# Designing a minibinder against BrxF

The surface at issue is mostly one face of a helix near the N-terminus of BrxF, a P-loop-containing protein of the BREX-3 system from Candidatus Chloroploca. It mixes nonpolar, polar and charged side chains. All structures and binding effects described here come from computer predictions, and none is measured.

Target sequence: MAVRREGTLVQHSHLLFSLERFLAVQPYYPCCILAHPDLRQLHEAAAIIRAHYDWPVLSLGAVLSEALRDVVPHQRAQTTHAVLCAALSPVAPGPLLCGEIDLLFEPSLQLDPLRLLREVSRSATIIVLWPGTILAGTLAYAVPAHHHYRTWRSTDLMAECVVSL

Starting binder sequence: MSKEEEFEKLGAEIVEENPELLDMVAFILKMAKSDAPYKYLERNAKVFIDAVEENVEDEEKAEEVIKVLREIVKEKKREARRRARRRR

This 88-residue minibinder is our first running best, although the prediction cannot place it reliably on the target.

## The binder's helices and connecting loops

Problem: Step 1 puts phenylalanine in place of Tyr40, in the binder's third helix, whose contacts are so far unknown. What does removing a hydroxyl do?

Solution: The variant comes out behind in the prediction and is dropped. Its placement is also uncertain, so no contact explains the loss.

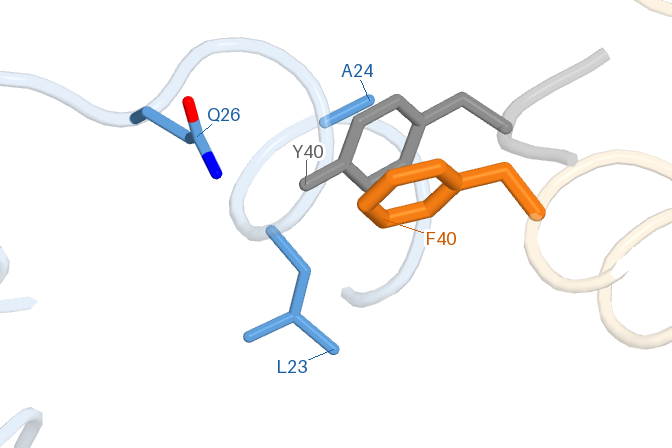
Phenylalanine in place of Tyr40, with the old side chain gray, the new one orange and target Leu23, Ala24 and Gln26 blue. These views use one predicted model apiece and draw its polar contacts as dashes; the discussion ignores those that don't recur across predictions.

Problem: What about glutamine in place of Tyr40, keeping a polar group and giving up the ring?

Solution: The predicted effect is negative, and tyrosine stays. Polarity alone may be a poor substitute, but there is no dependable model to check.

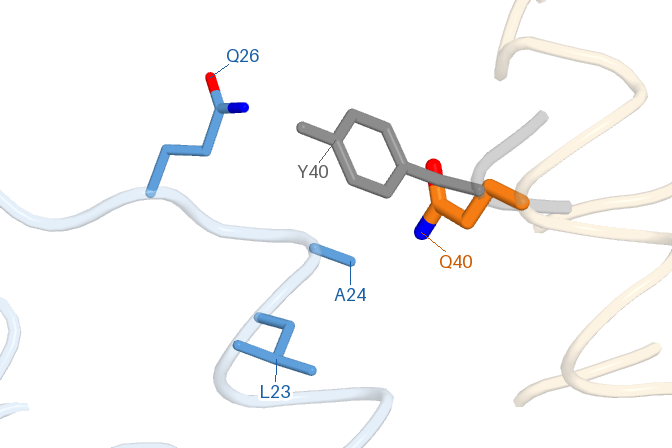
Glutamine in place of Tyr40, with target Leu23, Ala24 and Gln26.

Problem: Glutamine in place of Glu57 removes a charge from a binder loop with no established contacts. Does it matter?

Solution: The prediction is essentially unchanged, with the binder's position still unresolved. The starting design remains the running best.

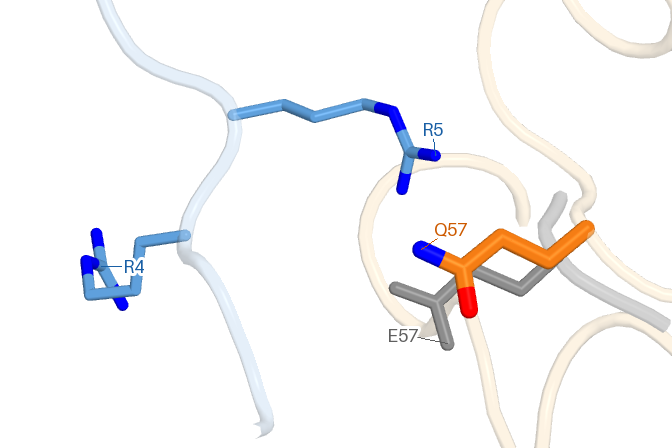
Glutamine in place of Glu57, with target Arg4 and Arg5.

Problem: In the binder's second helix, where contacts are equally uncertain, what follows from proline in place of Phe27?

Solution: This design comes out behind in the prediction and is set aside. No reliable contacts emerge, though proline, lacking a backbone amide hydrogen, may disturb the helix.

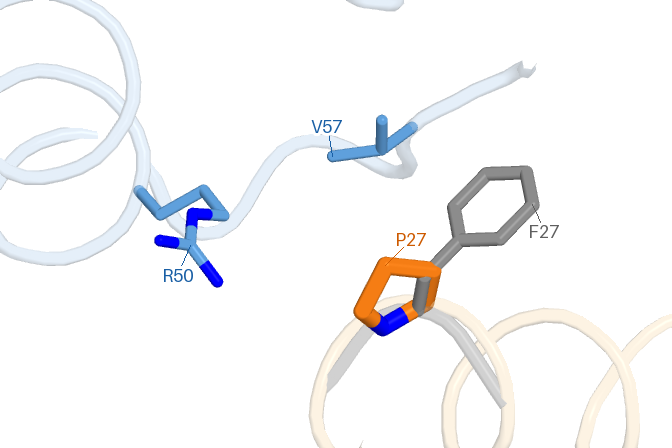
Proline in place of Phe27, with target Arg50 and Val57.

Problem: Glutamate in place of Asn18 adds a negative charge to the loop before the binder's second helix. The asparagine has no known partner. What do you expect?

Solution: The modelled interface improves, and this becomes the running best. The binder now has a definite placement, yet Glu18 makes no consistent contact with the target. Its effect may be indirect, perhaps through the way the loop positions the helix.

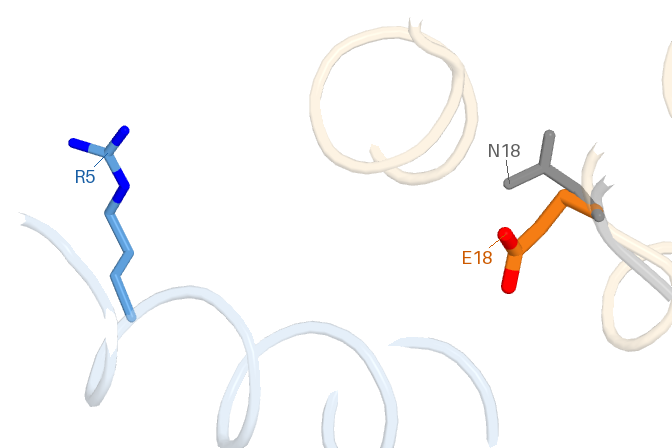
Glutamate in place of Asn18, with target Arg5.

## Around target Ala24 and Gln26

Problem: Step 6 puts asparagine back in place of Glu18, which has no regular target partner, and isoleucine in place of Met31, which grazes target Ala24 from the second helix. How does the pair fare?

Solution: It comes out far behind in the prediction, and the placement becomes uncertain again. Undoing the previous gain is a plausible cause, though isoleucine's share is unknown. We keep Glu18.

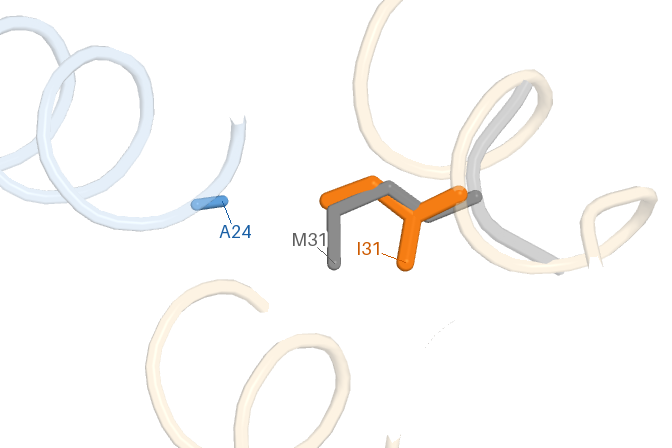
Isoleucine in place of Met31, with target Ala24.

Problem: In the running best, binder Tyr40 rests against target Leu23, Ala24 and Gln26 and hydrogen bonds to Gln26. What does phenylalanine in place of Tyr40 do in this setting?

Solution: The modelled interface deteriorates sharply, leaving no trustworthy arrangement, so tyrosine stays. Only the hydroxyl is removed, which suggests that the hydrogen bond helps anchor this end of the interface.

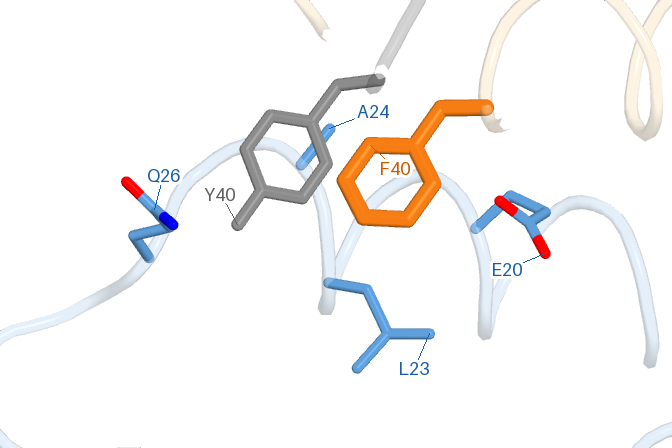
Phenylalanine in place of Tyr40, with target Glu20, Leu23, Ala24 and Gln26.

Problem: Now take isoleucine in place of that same Tyr40, with methionine in place of Glu54, a third-helix residue that brushes target Leu9. What do two more hydrophobic side chains bring?

Solution: The predicted effect is strongly negative, and neither is kept. The binder has no settled position. Isoleucine offers neither ring nor hydroxyl, which may explain this, but methionine could contribute too.

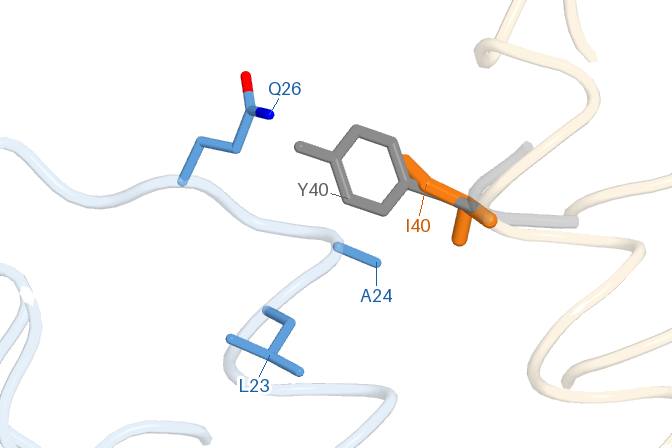
Isoleucine in place of Tyr40, with target Leu23, Ala24 and Gln26.

## From target Val10 to Phe17

Problem: Binder Glu20, in the second helix, just reaches target Val10, while binder Ala51, in the third, just reaches target Ser13. What happens with methionine in place of Glu20 and asparagine in place of Ala51?

Solution: The pair falls far behind in the prediction and is discarded. With no reliable complex to inspect, this step alone cannot apportion the loss.

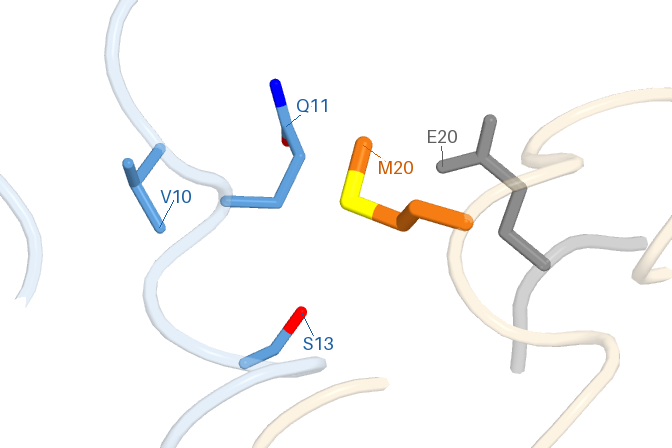
Methionine in place of binder Glu20, with target Val10, Gln11 and Ser13.

Problem: What if asparagine in place of Ala51, beside target Ser13, is the only mutation?

Solution: Again the modelled interface deteriorates badly and loses its defined arrangement, so alanine stays. This mutation suffices for a large loss, perhaps because asparagine is bulkier and less suited to a helix. The effect of the previous step's methionine remains unknown.

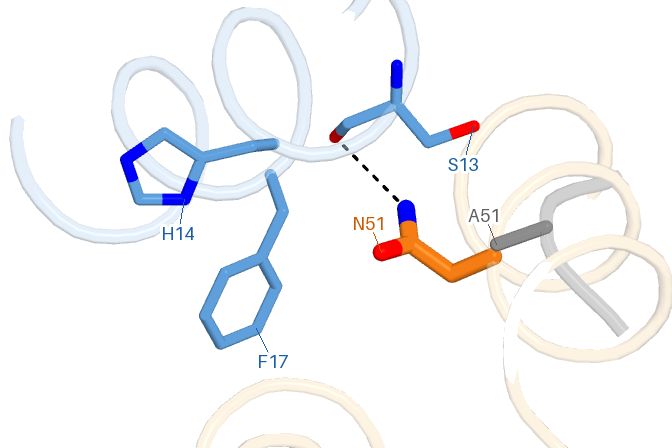
Asparagine in place of Ala51, with target Ser13, His14 and Phe17.

Problem: Step 11 combines isoleucine in place of Asp23, which skims target Phe17 from the second helix, with leucine in place of Tyr40, the partner of target Gln26. How does that exchange work out?

Solution: The predicted effect is large and negative, and the running best stands. The variant cannot be placed with confidence. Losing tyrosine is a likely contributor, given the earlier steps, but isoleucine is not tested separately.

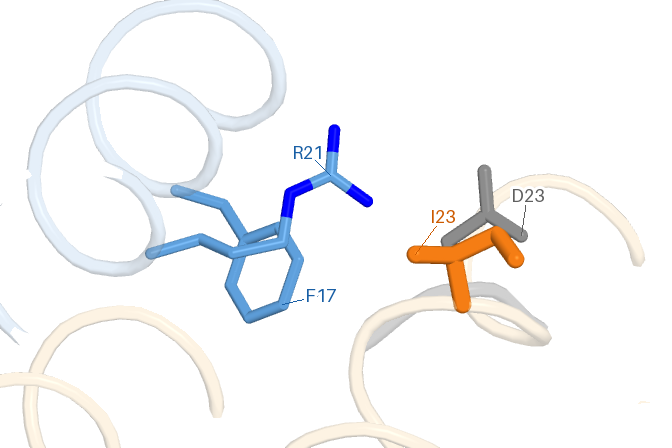
Isoleucine in place of Asp23, with target Phe17 and Arg21.

Problem: Glutamine in place of binder Glu20 keeps the shape and removes the charge at the light contact with target Val10. Which way does this go?

Solution: It comes out about level in the prediction and is not carried forward. Glutamine sits more fully against Val10, but extra contact at this edge apparently adds little.

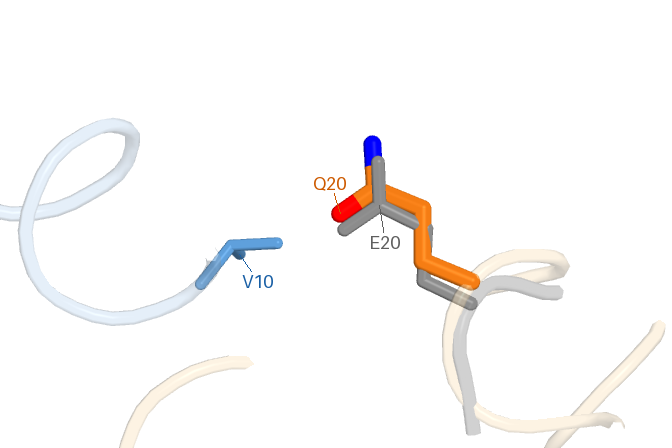
Glutamine in place of binder Glu20, with target Val10.

## The middle of the target helix and its flanks

Problem: Binder Met31 grazes target Ala24, and binder Asn44, in the third helix, lies against target Glu20. What comes of isoleucine in place of Met31 together with leucine in place of Asn44?

Solution: The modelled interface improves greatly, and both mutations join the running best. Ile31 has no lasting target contact, whereas Leu44 fits against target Phe17, Glu20 and Arg21. Leucine favors helices and could cover both the aromatic ring and the nonpolar stems of the charged residues. That is a plausible explanation, but neither mutation is tried alone, so the gain belongs to the pair.

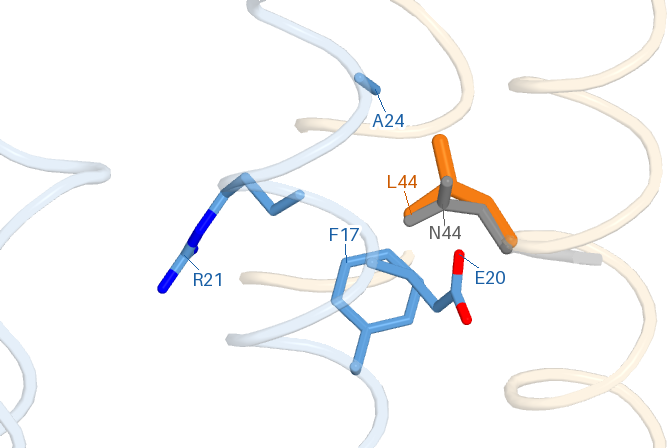
Leucine in place of Asn44, with target Phe17, Glu20, Arg21 and Ala24.

Problem: Binder Glu54 now lightly touches target Ser13, and binder Glu57 has no stable target partner. What do arginine in place of Glu54 and aspartate in place of Glu57 change?

Solution: The predicted effect is roughly neutral, and we keep both glutamates. Arg54 brushes target Leu9, and Asp57 finds no partner. Elsewhere, target His14 loses its backbone hydrogen bond from binder Glu20 and its packing with binder Met24, suggesting that these contacts are dispensable or compensated.

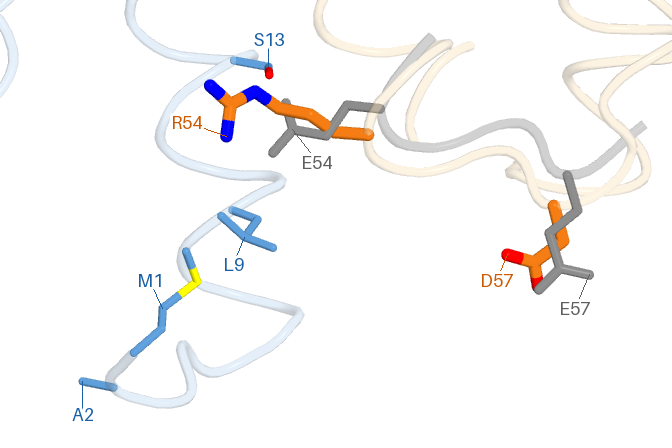
Arginine in place of Glu54 and aspartate in place of Glu57, with target Met1, Ala2, Leu9 and Ser13.

Problem: From the binder's second helix, Met24 covers target Ser13, His14 and Phe17, while Phe27 meets target Phe17, Arg21 and Val25. What about serine in place of Met24 and lysine in place of Phe27?

Solution: This variant comes out far behind in the prediction and is rejected. No dependable placement remains. Serine is probably too short to cover Phe17, and lysine may be repelled by Arg21; either or both could be responsible.

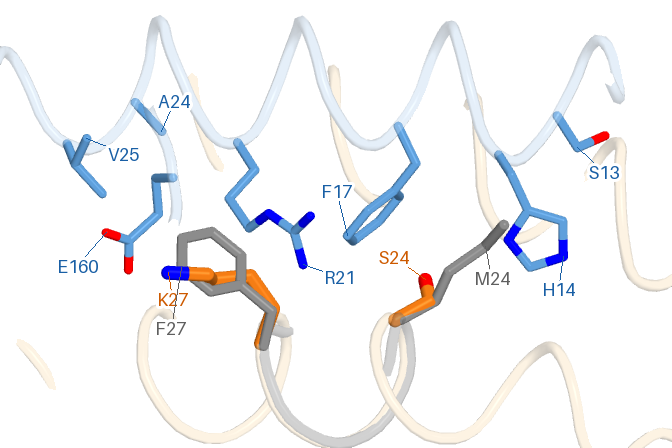
Serine in place of Met24 and lysine in place of Phe27, with target Ser13, His14, Phe17, Arg21 and Val25.

Problem: Binder Asp23 skims target Phe17 and Arg21, and binder Leu44 presses against both, as well as target Glu20. Suppose we enlarge them, with glutamate in place of Asp23 and phenylalanine in place of Leu44. What follows?

Solution: The modelled interface deteriorates severely, and the running best is unchanged. The new contacts cannot be determined. A rigid ring may crowd the space that leucine fills, although the longer acid could also matter.

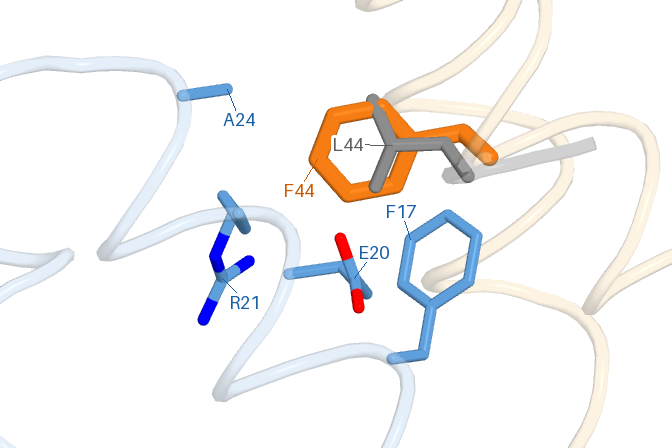
Phenylalanine in place of Leu44, with target Phe17, Glu20, Arg21 and Ala24.

Problem: How does the design respond to proline in place of Met24, over target Ser13, His14 and Phe17?

Solution: The predicted effect is strongly negative, so methionine stays. The binder again lacks a clear position, probably because proline removes a long nonpolar side chain and strains the helix.

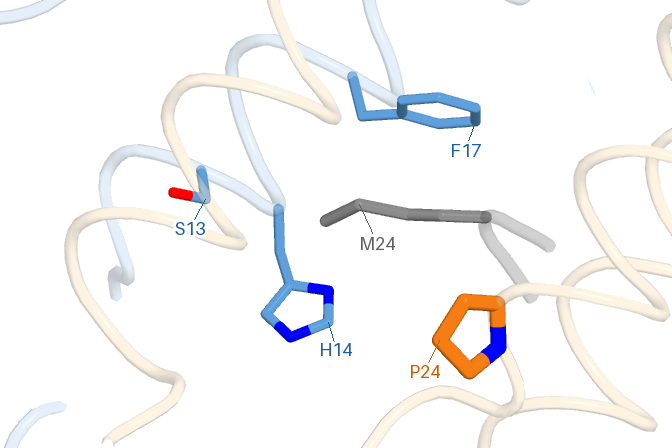
Proline in place of Met24, with target Ser13, His14 and Phe17.

## The interface as a whole

The overall best is the design from step 13, with glutamate in place of Asn18, isoleucine in place of Met31 and leucine in place of Asn44. It comes out far ahead of the start in the prediction, with a confidently modelled interface.

Final binder sequence: MSKEEEFEKLGAEIVEEEPELLDMVAFILKIAKSDAPYKYLERLAKVFIDAVEENVEDEEKAEEVIKVLREIVKEKKREARRRARRRR

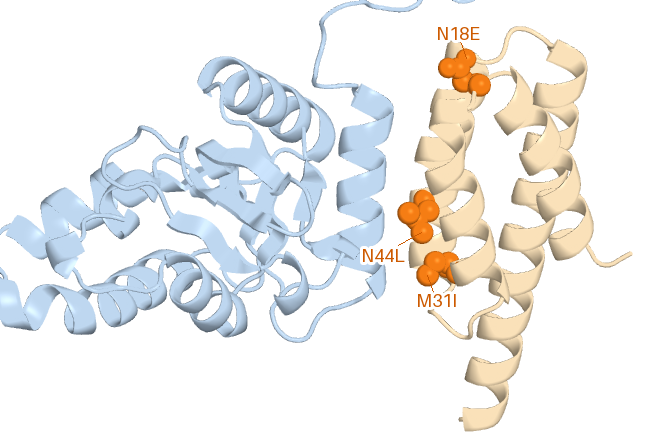
The final complex, with the target pale blue, the binder pale orange and side chains that differ from the start as orange spheres.

What does BrxF want from a binder? The predictions favor nonpolar side chains gathered around target Phe17: Met24, Phe27 and Ile28 from the binder's second helix, and Leu44 and Val47 from its third, with Val47 also covering target Ser13 and Leu16. At binder position 40 they favor tyrosine over every alternative tried, apparently for a ring against target Leu23 and Ala24 combined with a hydrogen bond to target Gln26.

In the model, binder Arg43 also forms a salt bridge with target Glu20, though no step tests it, and the backbone of binder Glu20 hydrogen bonds to target His14. The predictions further favor keeping the binder's Glu18, despite its lack of steady contact, and its small Ala51.

They disfavor proline in the second helix, asparagine at position 51, polar residues at positions 24 and 27 together, and enlarging positions 23 and 44 together. The charge changes at the rim that leave the rest of the binder alone make little predicted difference.